# Reading the interface between a minibinder and a prolyl isomerase

One leucine stands out on this peptidyl-prolyl cis-trans isomerase: its side chain lies against a helix of the starting minibinder, while its backbone pairs with the binder's C-terminal strand.

Target sequence: MAESTRIGQESRVTLHFALKLEDGNVVDSTFDKQPASFKVGDGNLLPGFEQALFGLKAGDKRTLSILPEQGFGQPNPQNVQIMPRDQFQDMELAEGLLVIFNDAAKTELPGVVKAFDEQQVTVDFNHPLAGKTLAFEVEIIDVQPA

Starting binder, 64 residues: QKMTREQLSFYFFAKGQLARQEAKSDEEFEKAFEELKKEAKEYGFEGFFKFLFPDYPYKVKKLR

A model of the two together, with the target as the first chain:
């Protein structure tokens, strides 16, 4: 009996997944919609997620732990910046507001408002999932070789 | 000038959320998403983009 194809470099993978925080909050899931497909190494999936899938085959069900180093990295405290409130003009602010900054000297960068008052706004430019250990729940549906 | 893959992930997540928030129909969103996919392809970045935080609960705004 021939062994099923296992996920490796250049594999085409179709799967259901859920990405969860350690507290159980679901960040994203395909289980109530269509499965996702990708090709290993095409740059569409972070390498740490791809590496966690290596060796799995169709029919496998796993919950994989994605450490920050394999996922969205560790937060850098220098990416949390305090900015003058007047830089935001009359924008209505709220904690959790995602702001895309665009000035003439710099590339567009997103940041999340963490705190603000009448004089200052604290903006976190780290990815929202930085520093998080994630549960990557997967059900492998199909694996096509390179 | 050159973004890391983590910065690209955050960048495209933010742009996708803005596009979803501003679209007045599924058709407008799909058109905007196709433009983002073209941009992402230039960086070699596709895949999970559409699936991360599909219902982000906070507003997204551009600062001009």

That leucine is the target's L98. Besides the first helix and the strand, the binder engages the target through an aromatic-rich loop. All structures here are computed, and each outcome is read from a prediction model's rating of the interface, not from measurement. Each candidate is made from, and compared with, the baseline, the best design so far. Substitutions are always in the binder.

## 1. L52S and Y56Q

This pair of loop substitutions is superior to the starting design by the score. L52 packs on the target's F72 and hydrogen-bonds through its backbone to D28; S52 instead pairs backbone to backbone with V27. Y56 gives up its contacts with the target's G96 and L98, and Q56 only grazes N25. The reseated loop may explain the gain, but neither substitution can be credited alone. Both enter the baseline.

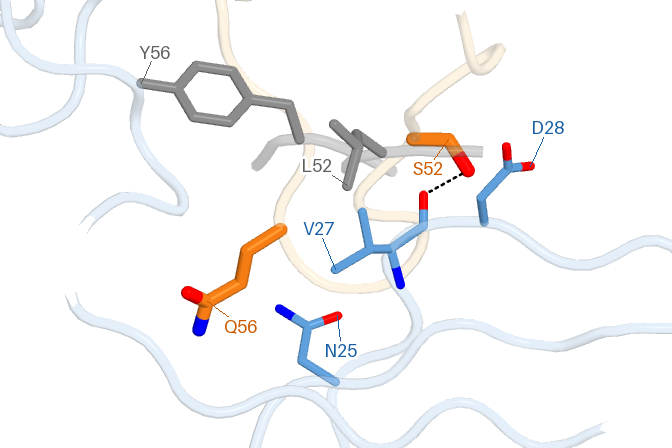
L52S and Y56Q near target N25, V27 and D28, with the old binder overlaid on the new pose, old side chains gray, new ones orange and target residues blue. Here and below, any dashes link polar atoms that lie close in one sampled model; the description keeps to bonds found in a majority of the models.

## 2. L63I

By the score, L63I is far inferior. In the binder's strand, isoleucine keeps leucine's packing on the target's F88, M91 and F101 and its backbone bond to I100, and adds V99. Elsewhere, S52 loses its bond to the target's V27. Branching nearer the backbone may fit poorly, but the contacts hardly explain so large a drop.

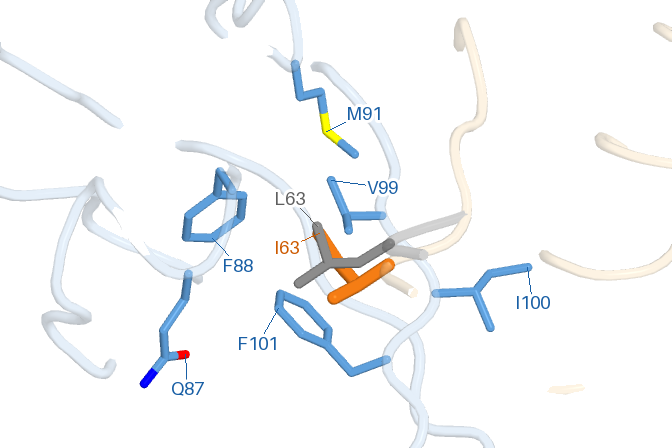
L63I among target F88, M91, V99, I100 and F101.

## 3. F49E

The score places F49E far below the baseline. The binder's F49, in the loop, rests on the target's F17 and L45, whereas glutamate finds no stable partner. A carboxylate is costly to strip of water and probably cannot replace a ring on this hydrophobic surface.

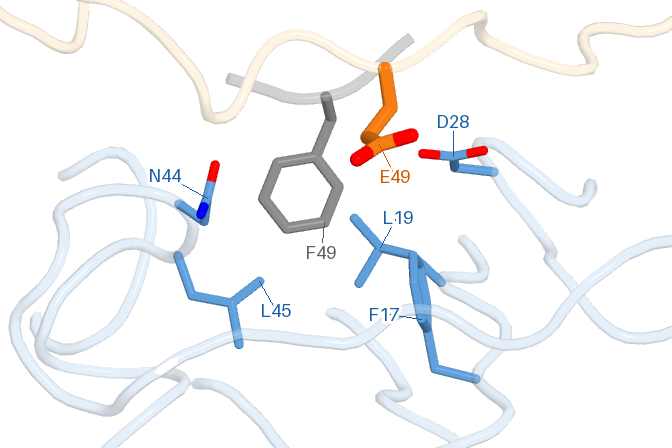
F49E beside target F17, L19 and L45.

## 4. S52F

S52F comes out inferior by the score. The loop's backbone bond to the target's V27 disappears, the new ring makes no lasting contact, and the neighbouring binder residue F53 also leaves V27. A small side chain at 52 seems to let the backbone approach more closely.

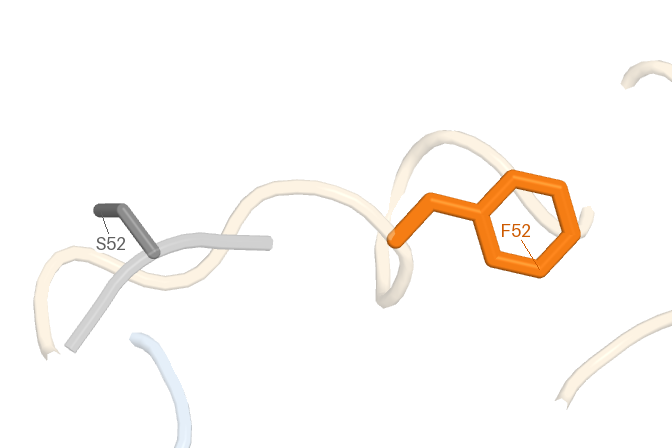
S52F, with the old binder overlaid on the new pose and no target residue near enough to draw.

## 5. Y11R and V60F

Together these give a candidate that is far inferior by the score. In the baseline, helix residue Y11 lies against the target's E108, and strand residue V60 against L98 and I100. The model can no longer place the binder reliably, so no new contacts can be read. Phenylalanine may crowd the valine's space, but either substitution could be responsible.

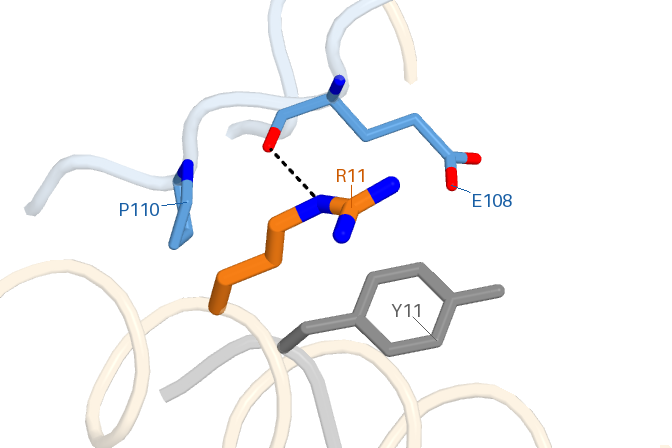
Y11R near target E108 and P110.

## 6. K59E

Reversing this charge in the strand scores as inferior. E59 packs on the target's L97 and pairs with the backbone of L98 just as lysine does, so local contacts offer no explanation. Farther away, the bond from S52 to the target's V27 is lost.

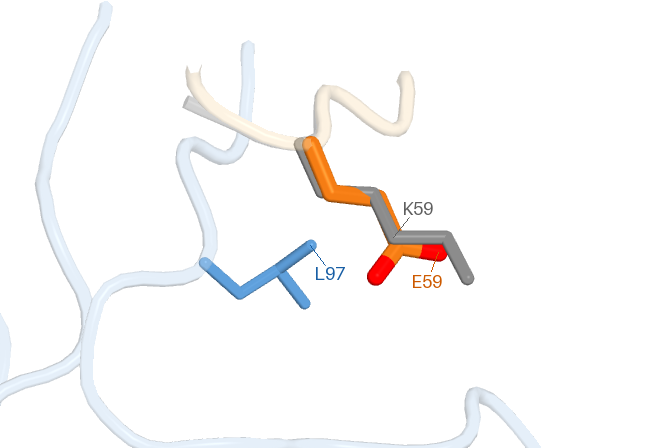
K59E next to target L97.

## 7. F49V and Q56F

The baseline remains superior by the score to this pair of loop substitutions. Valine fails to keep the binder's F49 contacts with the target's F17 and L45, although the binder's F51 now reaches F17. F56 trades a glancing touch on the target's N25 for packing on V27 and P128, while S52 loses its bond to V27. The new packing apparently does not repay the losses, though the two effects cannot be separated.

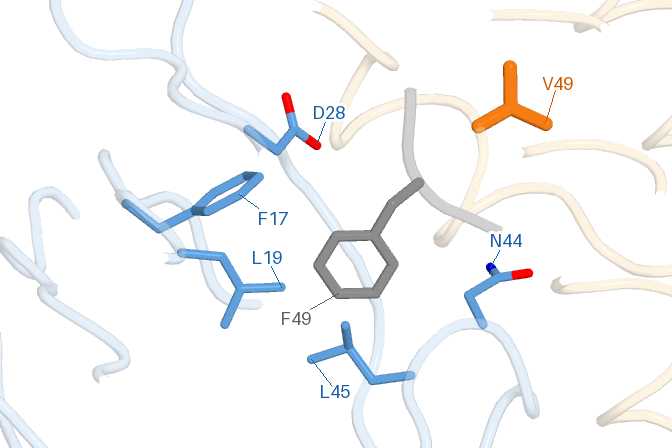
F49V beside target F17, L19 and L45.

## 8. K61M

Methionine at this strand position is inferior by the score. It preserves lysine's packing on the target's M91 and L97 and the backbone pairing with L98 and I100, but loses the hydrogen bond to the backbone of E92. Lysine likely does two jobs here, packing with its stem and donating a hydrogen bond with its tip.

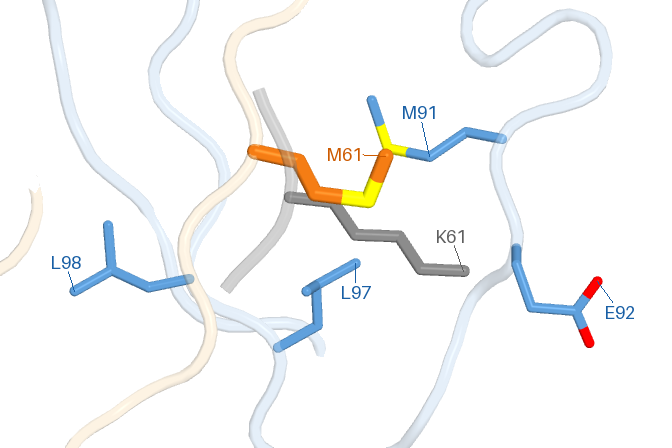
K61M with target M91, E92, L97 and L98.

## 9. E39I and F53L

The score ranks this candidate as inferior. Position 39, in the second helix, has no consistent target contact with either side chain. In the loop, F53 packs on the target's V27, whereas L53 moves to D28, and S52 loses its bond to V27. That makes F53L the likelier cause, though an indirect effect of E39I remains possible.

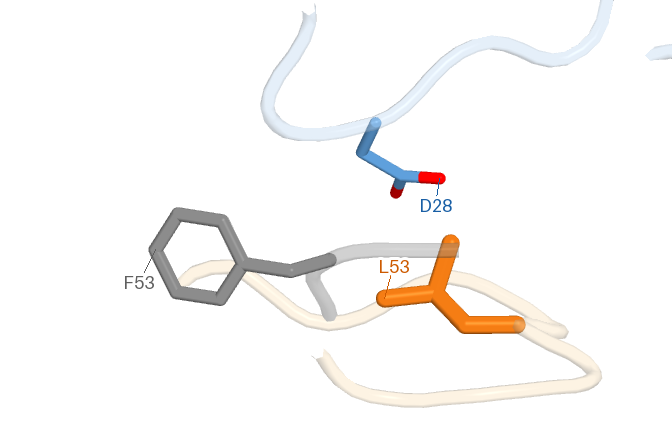
F53L near target D28, with the old binder overlaid on the new pose.

## 10. F10N

F10N is far inferior by the score. From the first helix, F10 nestles among the target's P110, G111 and the loop from F125 to P128. With asparagine, the model finds no dependable binding arrangement. A small polar amide presumably cannot fill the space that the ring occupies.

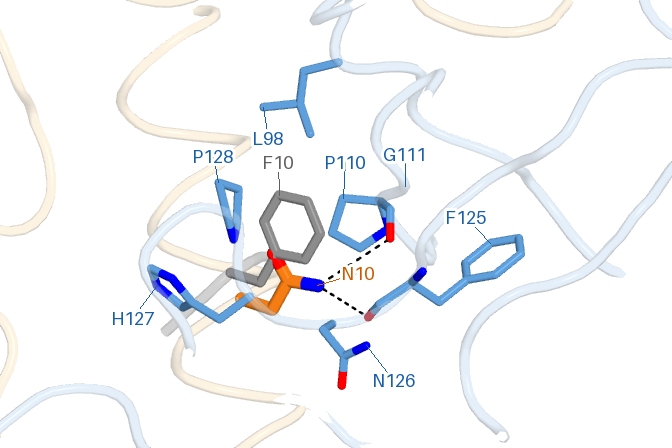
F10N with target P110, G111 and F125 through P128.

## 11. F49H and F53I

These two loop substitutions prove inferior by the score. H49 leaves the target's F17 and L45 to lie against N44 and hydrogen-bond to its backbone. I53 loses the packing on the target's V27 and gains nothing stable. One polar bond seems a poor exchange for the hydrophobic contacts, although each substitution's share is unknown.

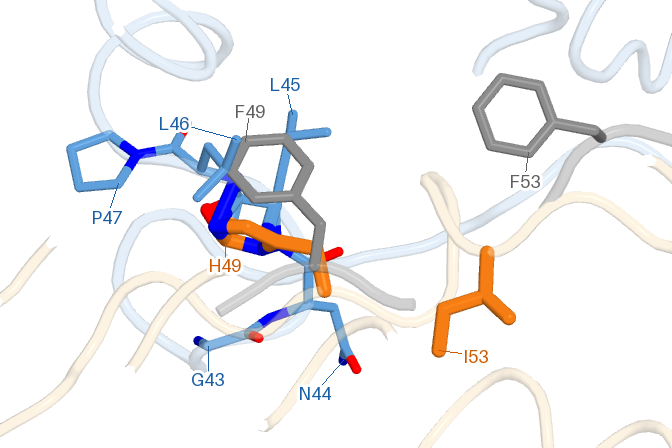
F49H and F53I with target G43 through P47, the old binder overlaid on the new pose.

## 12. F10H

By the score, histidine at position 10 is also far inferior. The phenylalanine's fit against the target's P110, G111 and F125 through P128 again gives way to an uncertain pose. Taken with F10N, this suggests that a flat ring is not enough: it needs to be large and nonpolar.

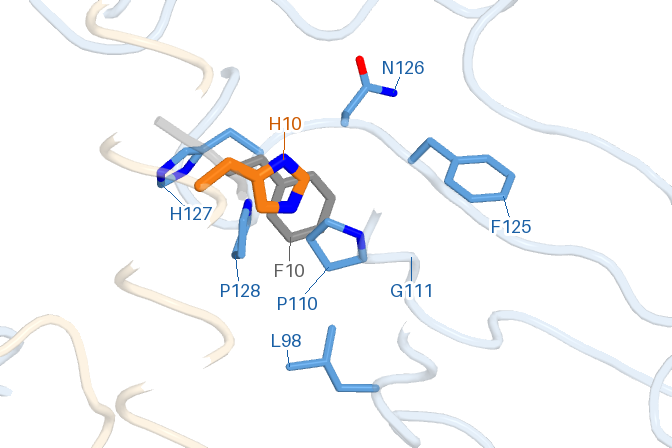
F10H with target P110, G111 and F125 through P128.

## 13. A14R

A14R yields a far inferior score. The helix's alanine tucks against the target's L98, I100 and P110. Arginine keeps L98 and P110 but loses I100, and the binder shifts, breaking the K15 salt bridge to the target's E108 and pulling F13 off L98. There is probably too little room for a long, charged side chain.

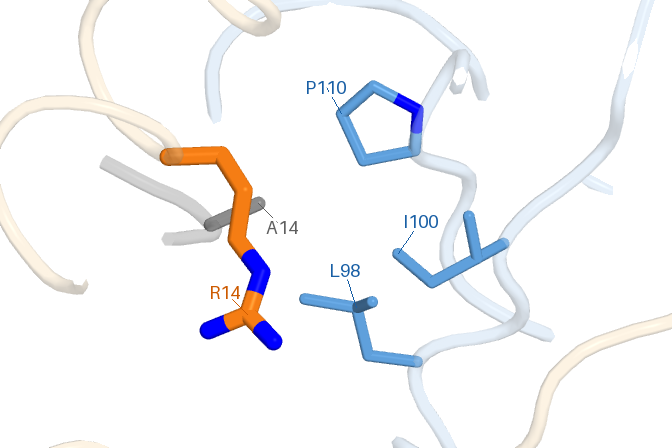
A14R against target L98, I100 and P110.

## 14. V60A

Trimming this strand residue leaves the candidate far inferior by the score. Valine spans the target's L98 and I100, but alanine reaches only L98. The binder's K62 also loses I100, and S52 its bond to V27. Helix residues Q17 and L18 pick up the target's L98 and I100, respectively, but apparently cannot replace the valine's packing.

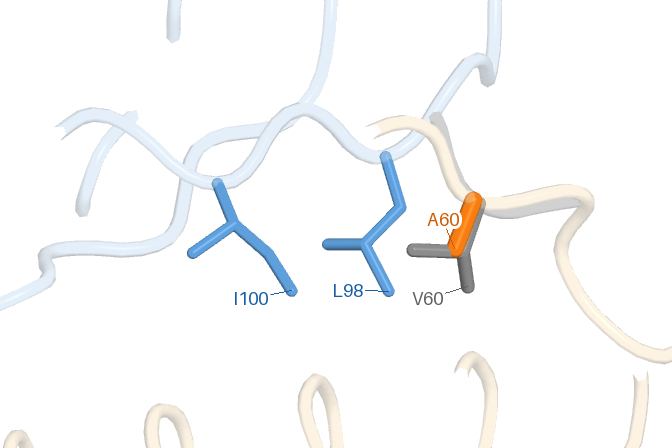
V60A against target L98 and I100.

## 15. E46S

The score finds E46S superior. In the binder's loop, glutamate merely rests against the target's G43, while serine packs on N44 and L45 and hydrogen-bonds to their backbone. A short hydroxyl side chain plausibly suits this exposed main chain better than a long acidic one. S46 joins the baseline.

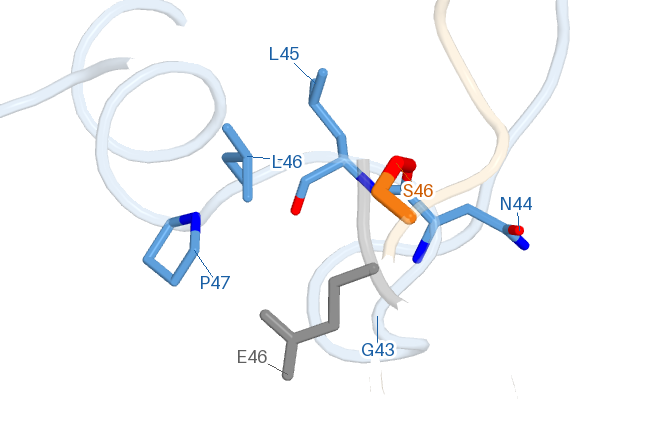
E46S beside target G43, N44 and L45.

## 16. K37R

K37R is superior by the score and is kept. From the second helix, lysine and arginine alike only brush the target's N44, so the contacts do not account for the gain.

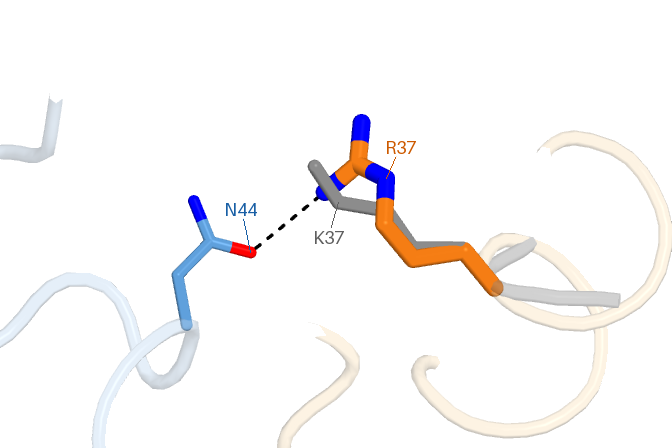
K37R near target N44.

## What the predictions favor

The best design carries K37R, E46S, L52S and Y56Q. It is far superior to the start by the score, and its interface is predicted with confidence.

Final binder: QKMTREQLSFYFFAKGQLARQEAKSDEEFEKAFEELRKEAKEYGFSGFFKFSFPDQPYKVKKLR

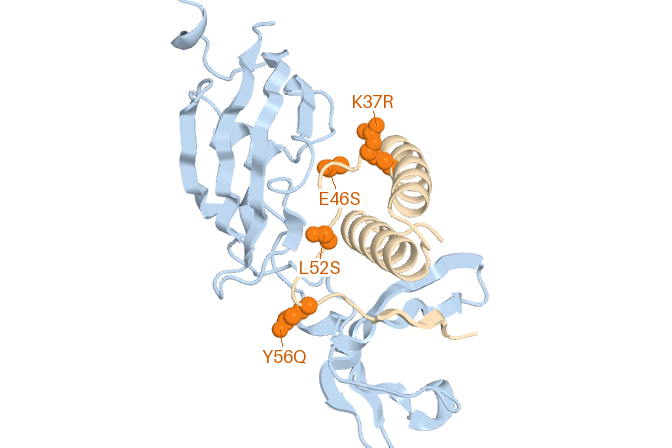
The final complex, with the target pale blue, the binder pale orange and side chains that differ from the start as orange spheres.

On the binder's first helix, the predictions favor a large nonpolar ring at 10, facing the target's P110 and F125 through P128, and a small residue at 14, against L98 and I100. In the strand, they favor backbone pairing with those same two target residues, supported by valine at 60, lysine at 59 and 61, and leucine at 63 against the target's F88, M91 and F101.

In the loop, they favor phenylalanine at binder position 49, which in the final model reaches the target's F17, L19, L45, F49 and F136, and less certainly at 53, against V27. Serines at 46 and 52 suit close approaches to the target's backbone at N44 and V27.

The changes to avoid, by these predictions, are polar replacements for F10 or the binder's F49, bulk at 14 or 52, shrinking V60, and removing the polar tip of K61. Even a conservative swap such as L63I can be costly in the model.